# Designing a minibinder for a bacterial thiosulfate sulfurtransferase

Target sequence: MPIPYDPHPQFQDYAHPEKLVSAHWLSARLGTPGLRVVESDEDSLLYDIGHIPTAVRIDWRKDLNNHTIRDYITGEDFAALMSSKGINRDDTVVIYGDKSNWWAAFTFWVFELFGHKDVRILNGGRDAWVAEERDTSFDVLDYPTTYYPHY

Starting binder sequence: HETFEEKRNKLFKETKELLQQIDSKSSEEIFEVMMELAFFMMFVLINDEGYDEAKEKNEKLKKLLEEKRKQ

Computed backbone of the complex, before any changes:
């Protein structure tokens, strides 16, 4: 089942508004099958002290070093990372982080580079979620591995 | 007579090829330029803006990676 876009008027002036969601939209949909939340921070310790419920961490430097290919990123490495994080190719992935989504922007770009079809950015990032006093979690969820095809 | 989509897709392919050359041993400067490139590419992908800035960062990253190989 496809995850609906956020129809919020603030996004409608963007060329591709389907790539943005608000904290309100996301809060109402946490736990929906086919929706995965990804936290990517400059300060990776922020995930440990409170993250959006259901979120997995993708730490670009640490996760790159955990792959078998040290010299470059391949589609195979990306697929293995997605599989290990419990992300299906058909999932809607919403990415957020600290520093006005600075590292979230990098992770978004990587998802686009390797052809994940439905990738979105949480508008306002981690700061917006915290500023709206929404729930955070300390649970580090270990989702079952997925089959993530590489093309 | 190159469309914006064609320019964007070409830049996107070039950046993917450069990303394949970055690893855990890359310099702090290489990672910083990579992050700047990703930032501008996000605006290109979401709002069709920032192409010139992204292209500039792509060229800078390319030069830095060429310098690494000569060492």
């Amino acid at each position: 089942m496809p995850i609906p876009y956020d129809p919020h008027p603030q996004f409608q002036d963007y060329a591709h508004p389907e790539k943005l969601v608000s904290a309100h939209w996301l809060s109402a949909r946490l736990g929906t099958p086919g929706l995965r939340v990804v936290e990517s921070d400059e300060d990776s310790l922020l995930y440990d002290i409170g993250h959006i419920p259901t979120a997995v961490r993708i730490d670009w430097r640490k996760d790159l070093n955990n792959h078998t290919i040290r010299d470059y990123i391949t589609g195979e490495d990306f697929a293995a990372l997605m599989s290990s994080k419990g992300i299906n190719r058909d999932d809607t992935v919403v990415i957020y982080g600290d520093k006005s989504n600075w590292w979230a922007a990098f992770t978004f770009w990587v998802f686009e580079l390797f052809g994940h079809k439905d990738v979105r950015i949480l508008n306002g990032g981690r700061d917006a979620w915290v500023a709206e006093e929404r729930d955070t979690s300390f649970d580090v969820l270990d989702y079952p591995t997925t089959y993530y095809p590489h093309y | 007579h190159e469309t914006f989509e064609e320019k964007r897709n070409k830049l996107f392919k070039e950046t993917k090829e450069l990303l394949q050359q970055i690893d855990s041993k890359s310099s702090e400067e290489i990672f910083e330029v990579m992050m700047e490139l990703a930032f501008f590419m996000m605006f290109v992908l979401i709002n069709d803006e920032g192409y010139d800035e992204a292209k500039e960062k792509n060229e800078k990253l390319k030069k830095l990676l060429e310098e690494k190989r000569k060492q």

All structures and outcomes here come from structure prediction rather than measurement, and real binding may differ.

## Design 1: F12L

When F12L is modelled, the complex is more stable than with the starting binder. In the binder's first helix, F12 rests against target E112 and L113, whereas leucine keeps only L113. Binder D23 also loses target R70. A smaller hydrophobic side chain may fit more comfortably here, although the contacts alone do not explain the gain. F12L is carried forward.

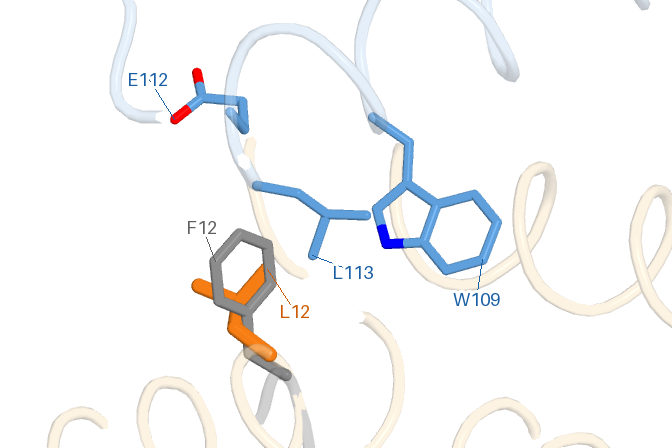
F12L near target W109, E112 and L113, with the old side chain gray, the new one orange and target residues blue. Dashes in these pictures mark polar contacts in a single prediction; the text follows the consensus of the predictions, so the two can differ.

## Design 2: M35Y

The M35Y variant appears in the model to bind more weakly than the best design so far. From the second helix, M35 lies against target W102, W103 and F106. Tyrosine keeps W103 and reaches W60 but gives up the other two, while binder M42 picks up target I121. A flexible methionine probably follows this aromatic surface better than a rigid ring can. M35 stays.

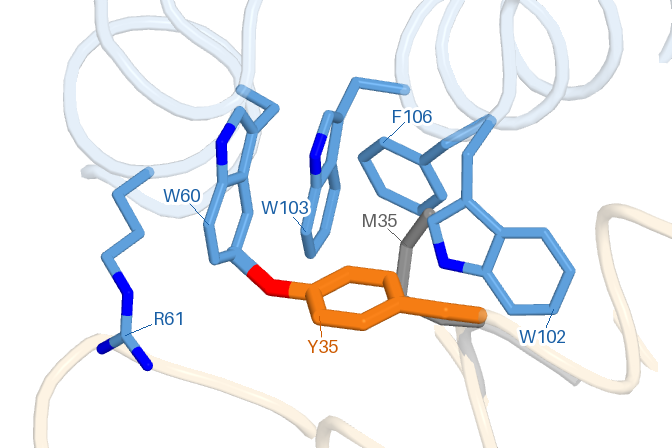
M35Y with target W60, R61, W102, W103 and F106.

## Design 3: Q20I + M35L + N47V

Q20I + M35L + N47V is predicted to hurt binding badly, and the binder cannot be placed reliably. Binder Q20 only grazes target residues 72 to 75, but M35 covers the aromatic patch just described, and N47 touches target Y14 and hydrogen bonds to the backbone of A15. A valine side chain cannot make that bond, and branched leucine may fit differently from methionine. The causes cannot be separated, and all three replacements are dropped.

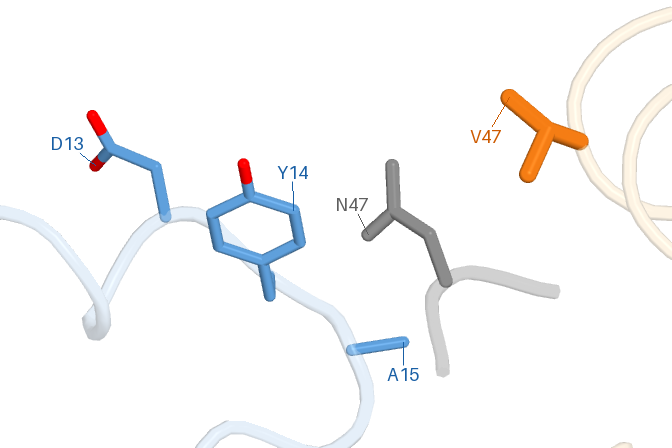
N47V overlaid on the earlier design's pose, beside target D13, Y14 and A15.

## Design 4: L12Y + F39M + L45H

If we introduce L12Y + F39M + L45H, we expect much looser binding. Tyrosine at binder position 12 only brushes target L113 and E112, while M39 keeps the phenylalanine's contact with target W102. H45 retains the leucine's partners, target F108 and E112, and adds hydrogen bonds to K19 and E112. Nearby, binder I46 loses target F108 and M42 gains I121. New hydrogen bonds may not repay disturbed hydrophobic packing, though no single replacement can be blamed. None is kept.

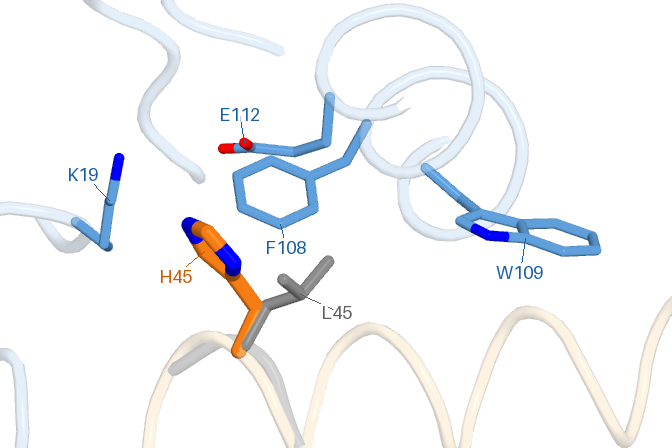
L45H among target K19, F108, W109 and E112.

## Design 5: T15S

With T15S included, the binder is predicted to outbind the best design so far. Threonine and serine both sit against target W109 from the first helix, so the contacts offer no explanation. Removing a methyl group may ease crowding beside the large indole ring, and serine lacks the branching that makes threonine awkward in helices. T15S joins F12L.

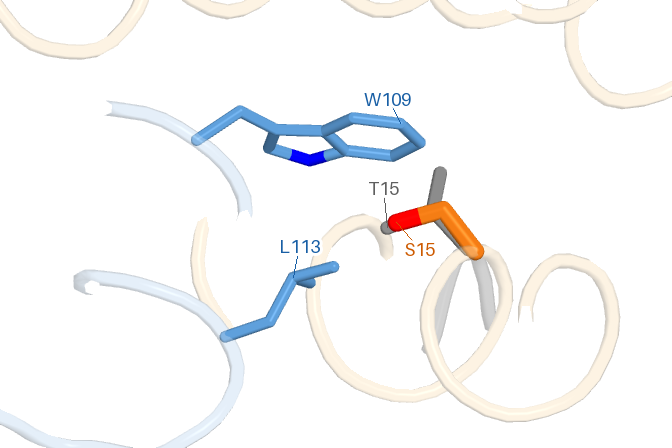
T15S beside target W109 and L113.

## Design 6: L12K + L37K + D48E

Modelling L12K + L37K + D48E strongly destabilizes the complex, leaving no dependable pose. Binder L12 and L37 normally meet target L113 and W109, respectively, so both lysines bring charge to hydrophobic surfaces. Binder D48, in the loop after the second helix, touches target A15 and hydrogen bonds to H16, a geometry that the longer glutamate might upset. Any of these could contribute, and the set is discarded.

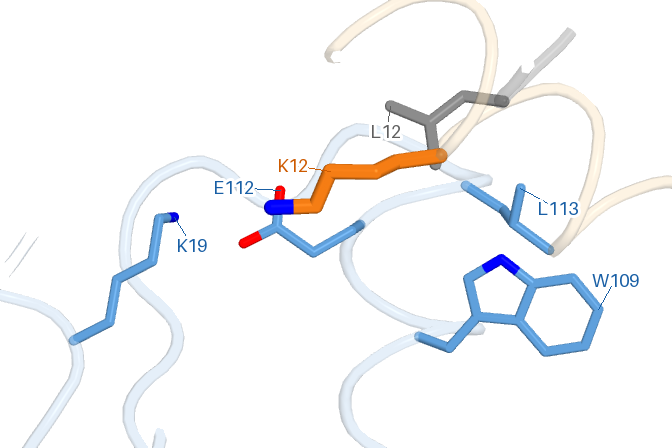
L12K overlaid on the earlier design's pose, near target K19, W109, E112 and L113.

## Design 7: R8Q + A38E + I46E

The R8Q + A38E + I46E variant looks far weaker in the prediction, with no settled position on the target. Binder R8 has only a glancing contact with target H16, but A38 sits against F106 and W109. Binder I46 nestles among target Y14, K19, L20 and F108, and its backbone hydrogen bonds to that of H16. Burying two carboxylates at largely nonpolar sites is a plausible cause, though neither is tested alone. The set is not kept.

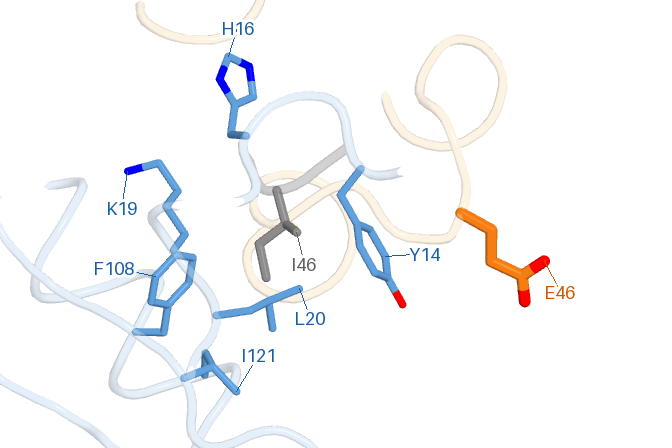
I46E overlaid on the earlier design's pose, among target Y14, H16, K19, L20, F108 and I121.

## Design 8: L37P + L45Q + I46A

L37P + L45Q + I46A seems very damaging to predicted binding, and no reliable complex emerges. Proline can break the binder's second helix where L37 meets target W109. Glutamine makes the contact with target F108 more polar, and alanine removes most of the side chain that fills the neighbouring pocket. Folding and packing may both suffer, so all three original residues remain.

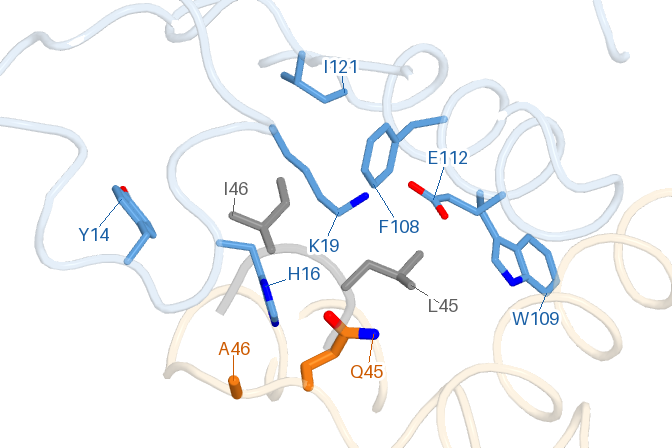
I46A + L45Q overlaid on the earlier design's pose, with target Y14, H16, K19, F108, W109, E112 and I121.

## Design 9: M34T

If we introduce M34T, the model points to much looser binding and an uncertain pose. M34 reaches from the binder's second helix to target F106. Threonine is shorter, more polar and less favorable in a helix, so it probably cannot cover that ring. Even a modest-looking contact can matter greatly, and M34 is retained.

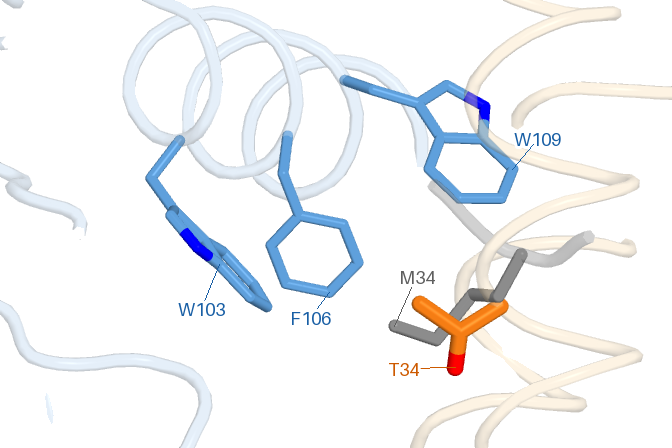
M34T overlaid on the earlier design's pose, near target W103, F106 and W109.

## Design 10: S24L

With S24L in place, predicted binding stays close to that of the best design so far. In the loop between the binder's first two helices, serine just reaches target N65, and leucine makes fuller contact with it. Laying a hydrophobic group against a polar residue at the rim may bring little benefit. The design is not adopted.

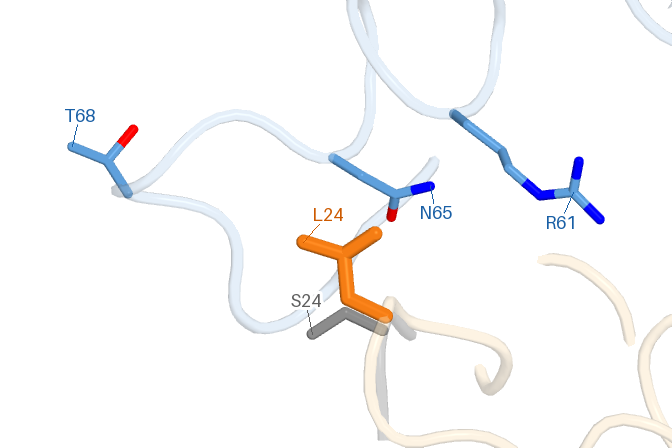
S24L near target R61, N65 and T68.

## Design 11: R8K + L19F + S24L

When R8K + L19F + S24L is modelled, the complex is stabilized. Binder K8, like the arginine, merely skims target H16. Binder L19 contacts target F106, whereas F19 spreads across I73, F106, W109, V110, L113 and F114. Binder L24 now meets target R61 as well as N65. Elsewhere, binder Q20 gains target F114 and M34 gains W109, while L12 loses L113.

Fuller occupation of a hydrophobic pocket by F19 is a reasonable explanation, especially as S24L alone changes little. However, L19F is never tested alone, so the gain belongs to the combination. All three are carried forward.

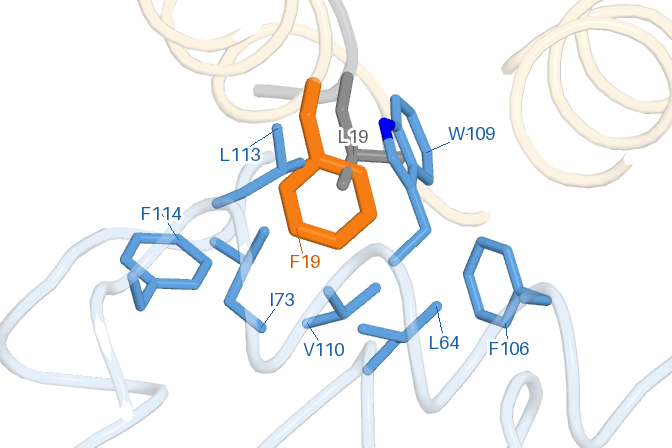
L19F among target L64, I73, F106, W109, V110, L113 and F114.

## Design 12: E28D + L45F + I46A

In the model, E28D + L45F + I46A is a far weaker binder than the best design so far, with no trustworthy pose. Binder E28 is only marginally in contact with target R61. L45F adds bulk beside target F108 and E112, while I46A again shrinks the residue facing Y14 and L20. A larger neighbour may be unable to make up for the missing isoleucine, or may itself clash. These replacements are left behind.

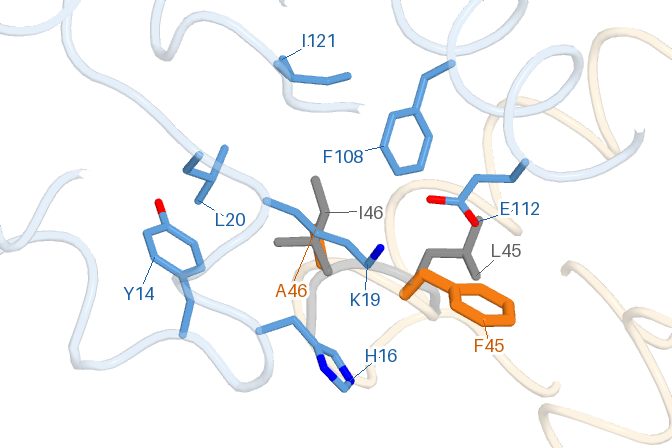
I46A + L45F with target Y14, H16, K19, L20, F108, E112 and I121.

## Design 13: I46D

I46D is predicted to hurt binding severely, and the binder's placement becomes unreliable. This design isolates position 46 at the end of the second helix. Aspartate offers little nonpolar surface to target Y14, L20 and F108, and the nearby positive charge of K19 apparently does not compensate. A need for hydrophobic bulk would also fit the glutamate and alanine designs. I46 stays.

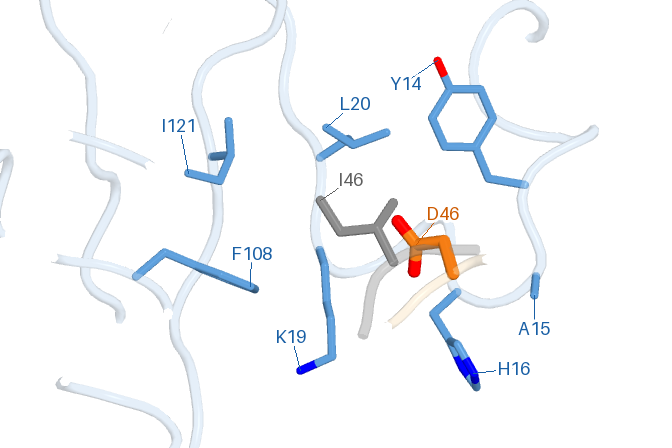
I46D overlaid on the earlier design's pose, among target Y14, A15, H16, K19, L20, F108 and I121.

## Design 14: K8L + K25G + L45I

If we introduce K8L + K25G + L45I, we expect looser binding. Binder position 8 loses its faint contact with target H16, while I45 keeps the leucine's partners, F108 and E112. In the binder's loop, glycine removes the salt bridge from K25 to target D71, and L24 loses target R61. A more flexible loop without its charge pair could explain the decline, but the other replacements may share in it. None is adopted.

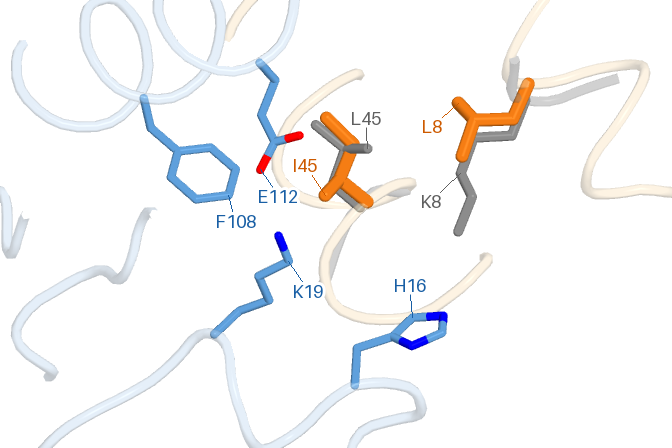
L45I + K8L with target H16, K19, F108 and E112.

## Design 15: A38M

With A38M included, the binder is expected to fall far behind the best design so far. Methionine keeps the alanine's contacts with target F106 and W109 and adds A105, so a longer list of partners is no guarantee of improvement. The second helix probably lies so close to the target here that a long side chain crowds the interface. A38 is kept.

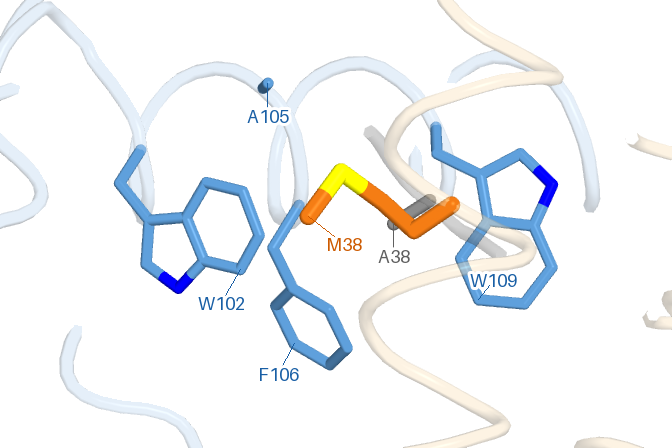
A38M against target W102, A105, F106 and W109.

## Design 16: F19E

When F19E is modelled, the complex is greatly destabilized and has no well-defined pose. Binder F19 occupies the pocket lined by target I73, F106, W109, V110, L113 and F114. Glutamate would have to shed water to enter it, with no positive partner among those residues. The site accepts leucine and phenylalanine, which suggests that it needs a nonpolar occupant. F19 remains.

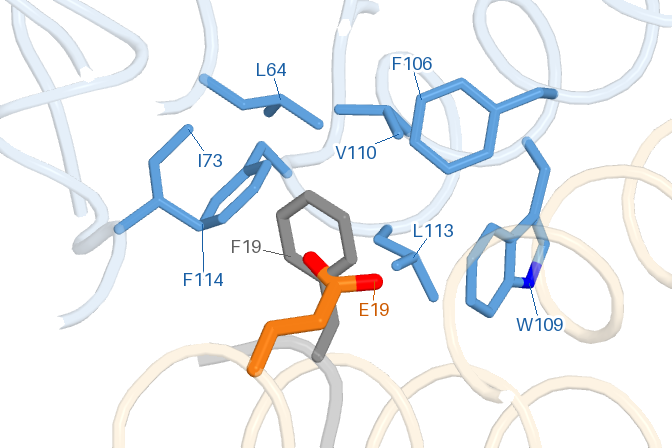
F19E overlaid on the earlier design's pose, among target L64, I73, F106, W109, V110, L113 and F114.

## Design 17: M35G + M42L + I46D

The M35G + M42L + I46D variant appears to bind far more weakly in the model, which cannot settle on a pose. Glycine strips away the binder side chain covering target W102, W103 and F106, and leucine changes the shape presented to target A105 and F108. Since I46D is already highly damaging by itself, we learn little about the other two. The set is dropped.

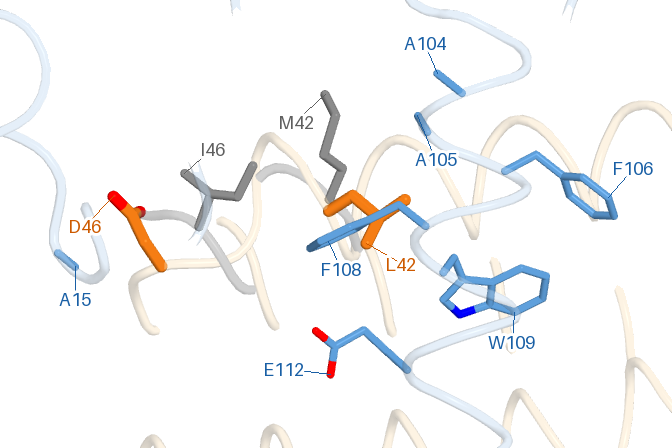
I46D + M42L overlaid on the earlier design's pose, with target A15, A104, A105, F106, F108, W109 and E112.

## Design 18: M34K

M34K seems to hurt predicted binding greatly. Where methionine covers target F106 and W109, lysine forms a salt bridge with D71 and touches Y72, and the binder shifts. Binder F19 loses target I73, V110 and F114 while gaining Y72, and binder L12 and L45 move onto target W109. The salt bridge apparently comes at the expense of hydrophobic packing. Together with M34T, this suggests that position 34 needs both length and nonpolar character. M34 stays.

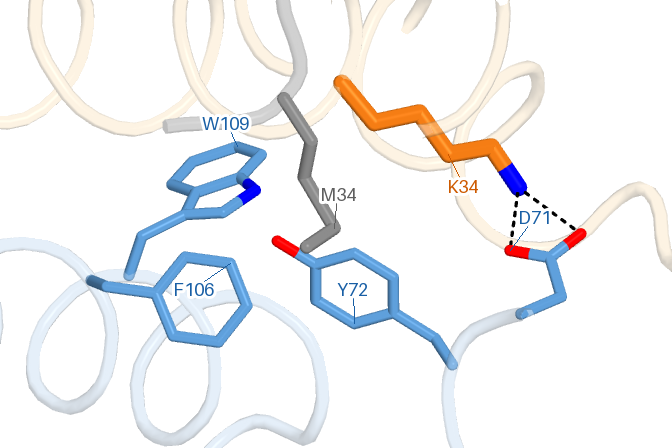
M34K with target D71, Y72, F106 and W109.

## The final design

The best design overall is design 11, which carries R8K + F12L + T15S + L19F + S24L. Its interface is modelled with confidence, and it is predicted to bind far better than the starting binder.

Final binder sequence: HETFEEKKNKLLKESKELFQQIDLKSSEEIFEVMMELAFFMMFVLINDEGYDEAKEKNEKLKKLLEEKRKQ

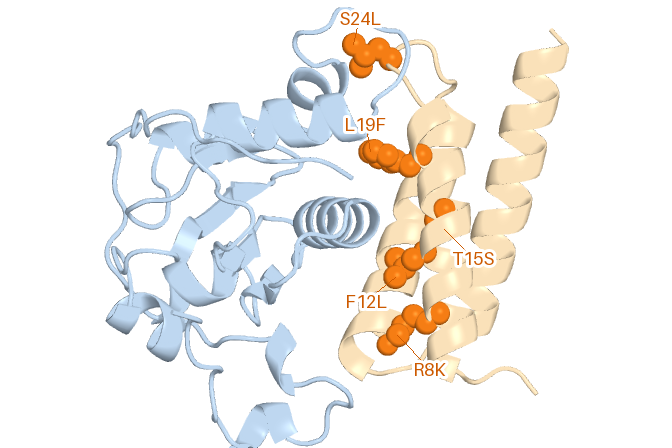
The whole final complex, with the target pale blue, the binder pale orange and side chains that differ from the start as orange spheres.

## What this target wants from a binder

The predictions favor close hydrophobic packing on the target helix bearing W102, F106, F108, W109 and L113. On the binder, that means a large nonpolar residue at 19, phenylalanine in the best design, and flexible methionines at 34 and 35. Isoleucine at 46 fills a separate pocket by target Y14, L20 and F108. Binder L37, F39, M41, M42 and L45 complete the surface, although their individual importance is untested.

Beside target W109, the models prefer small residues, with alanine at binder position 38 and serine at 15. Leucine also does better than phenylalanine at 12. At the edges, binder K25 pairs with target D71, and binder N47 and D48 hydrogen bond to target A15 and H16. These seem worth preserving, though they are altered only in combinations.

The predictions argue against charge at binder positions 19, 34 and 46, a short polar residue at 34, tyrosine at 35 and extra bulk at 38. In these models, a new hydrogen bond or salt bridge does not rescue a design whose hydrophobic fit is disturbed.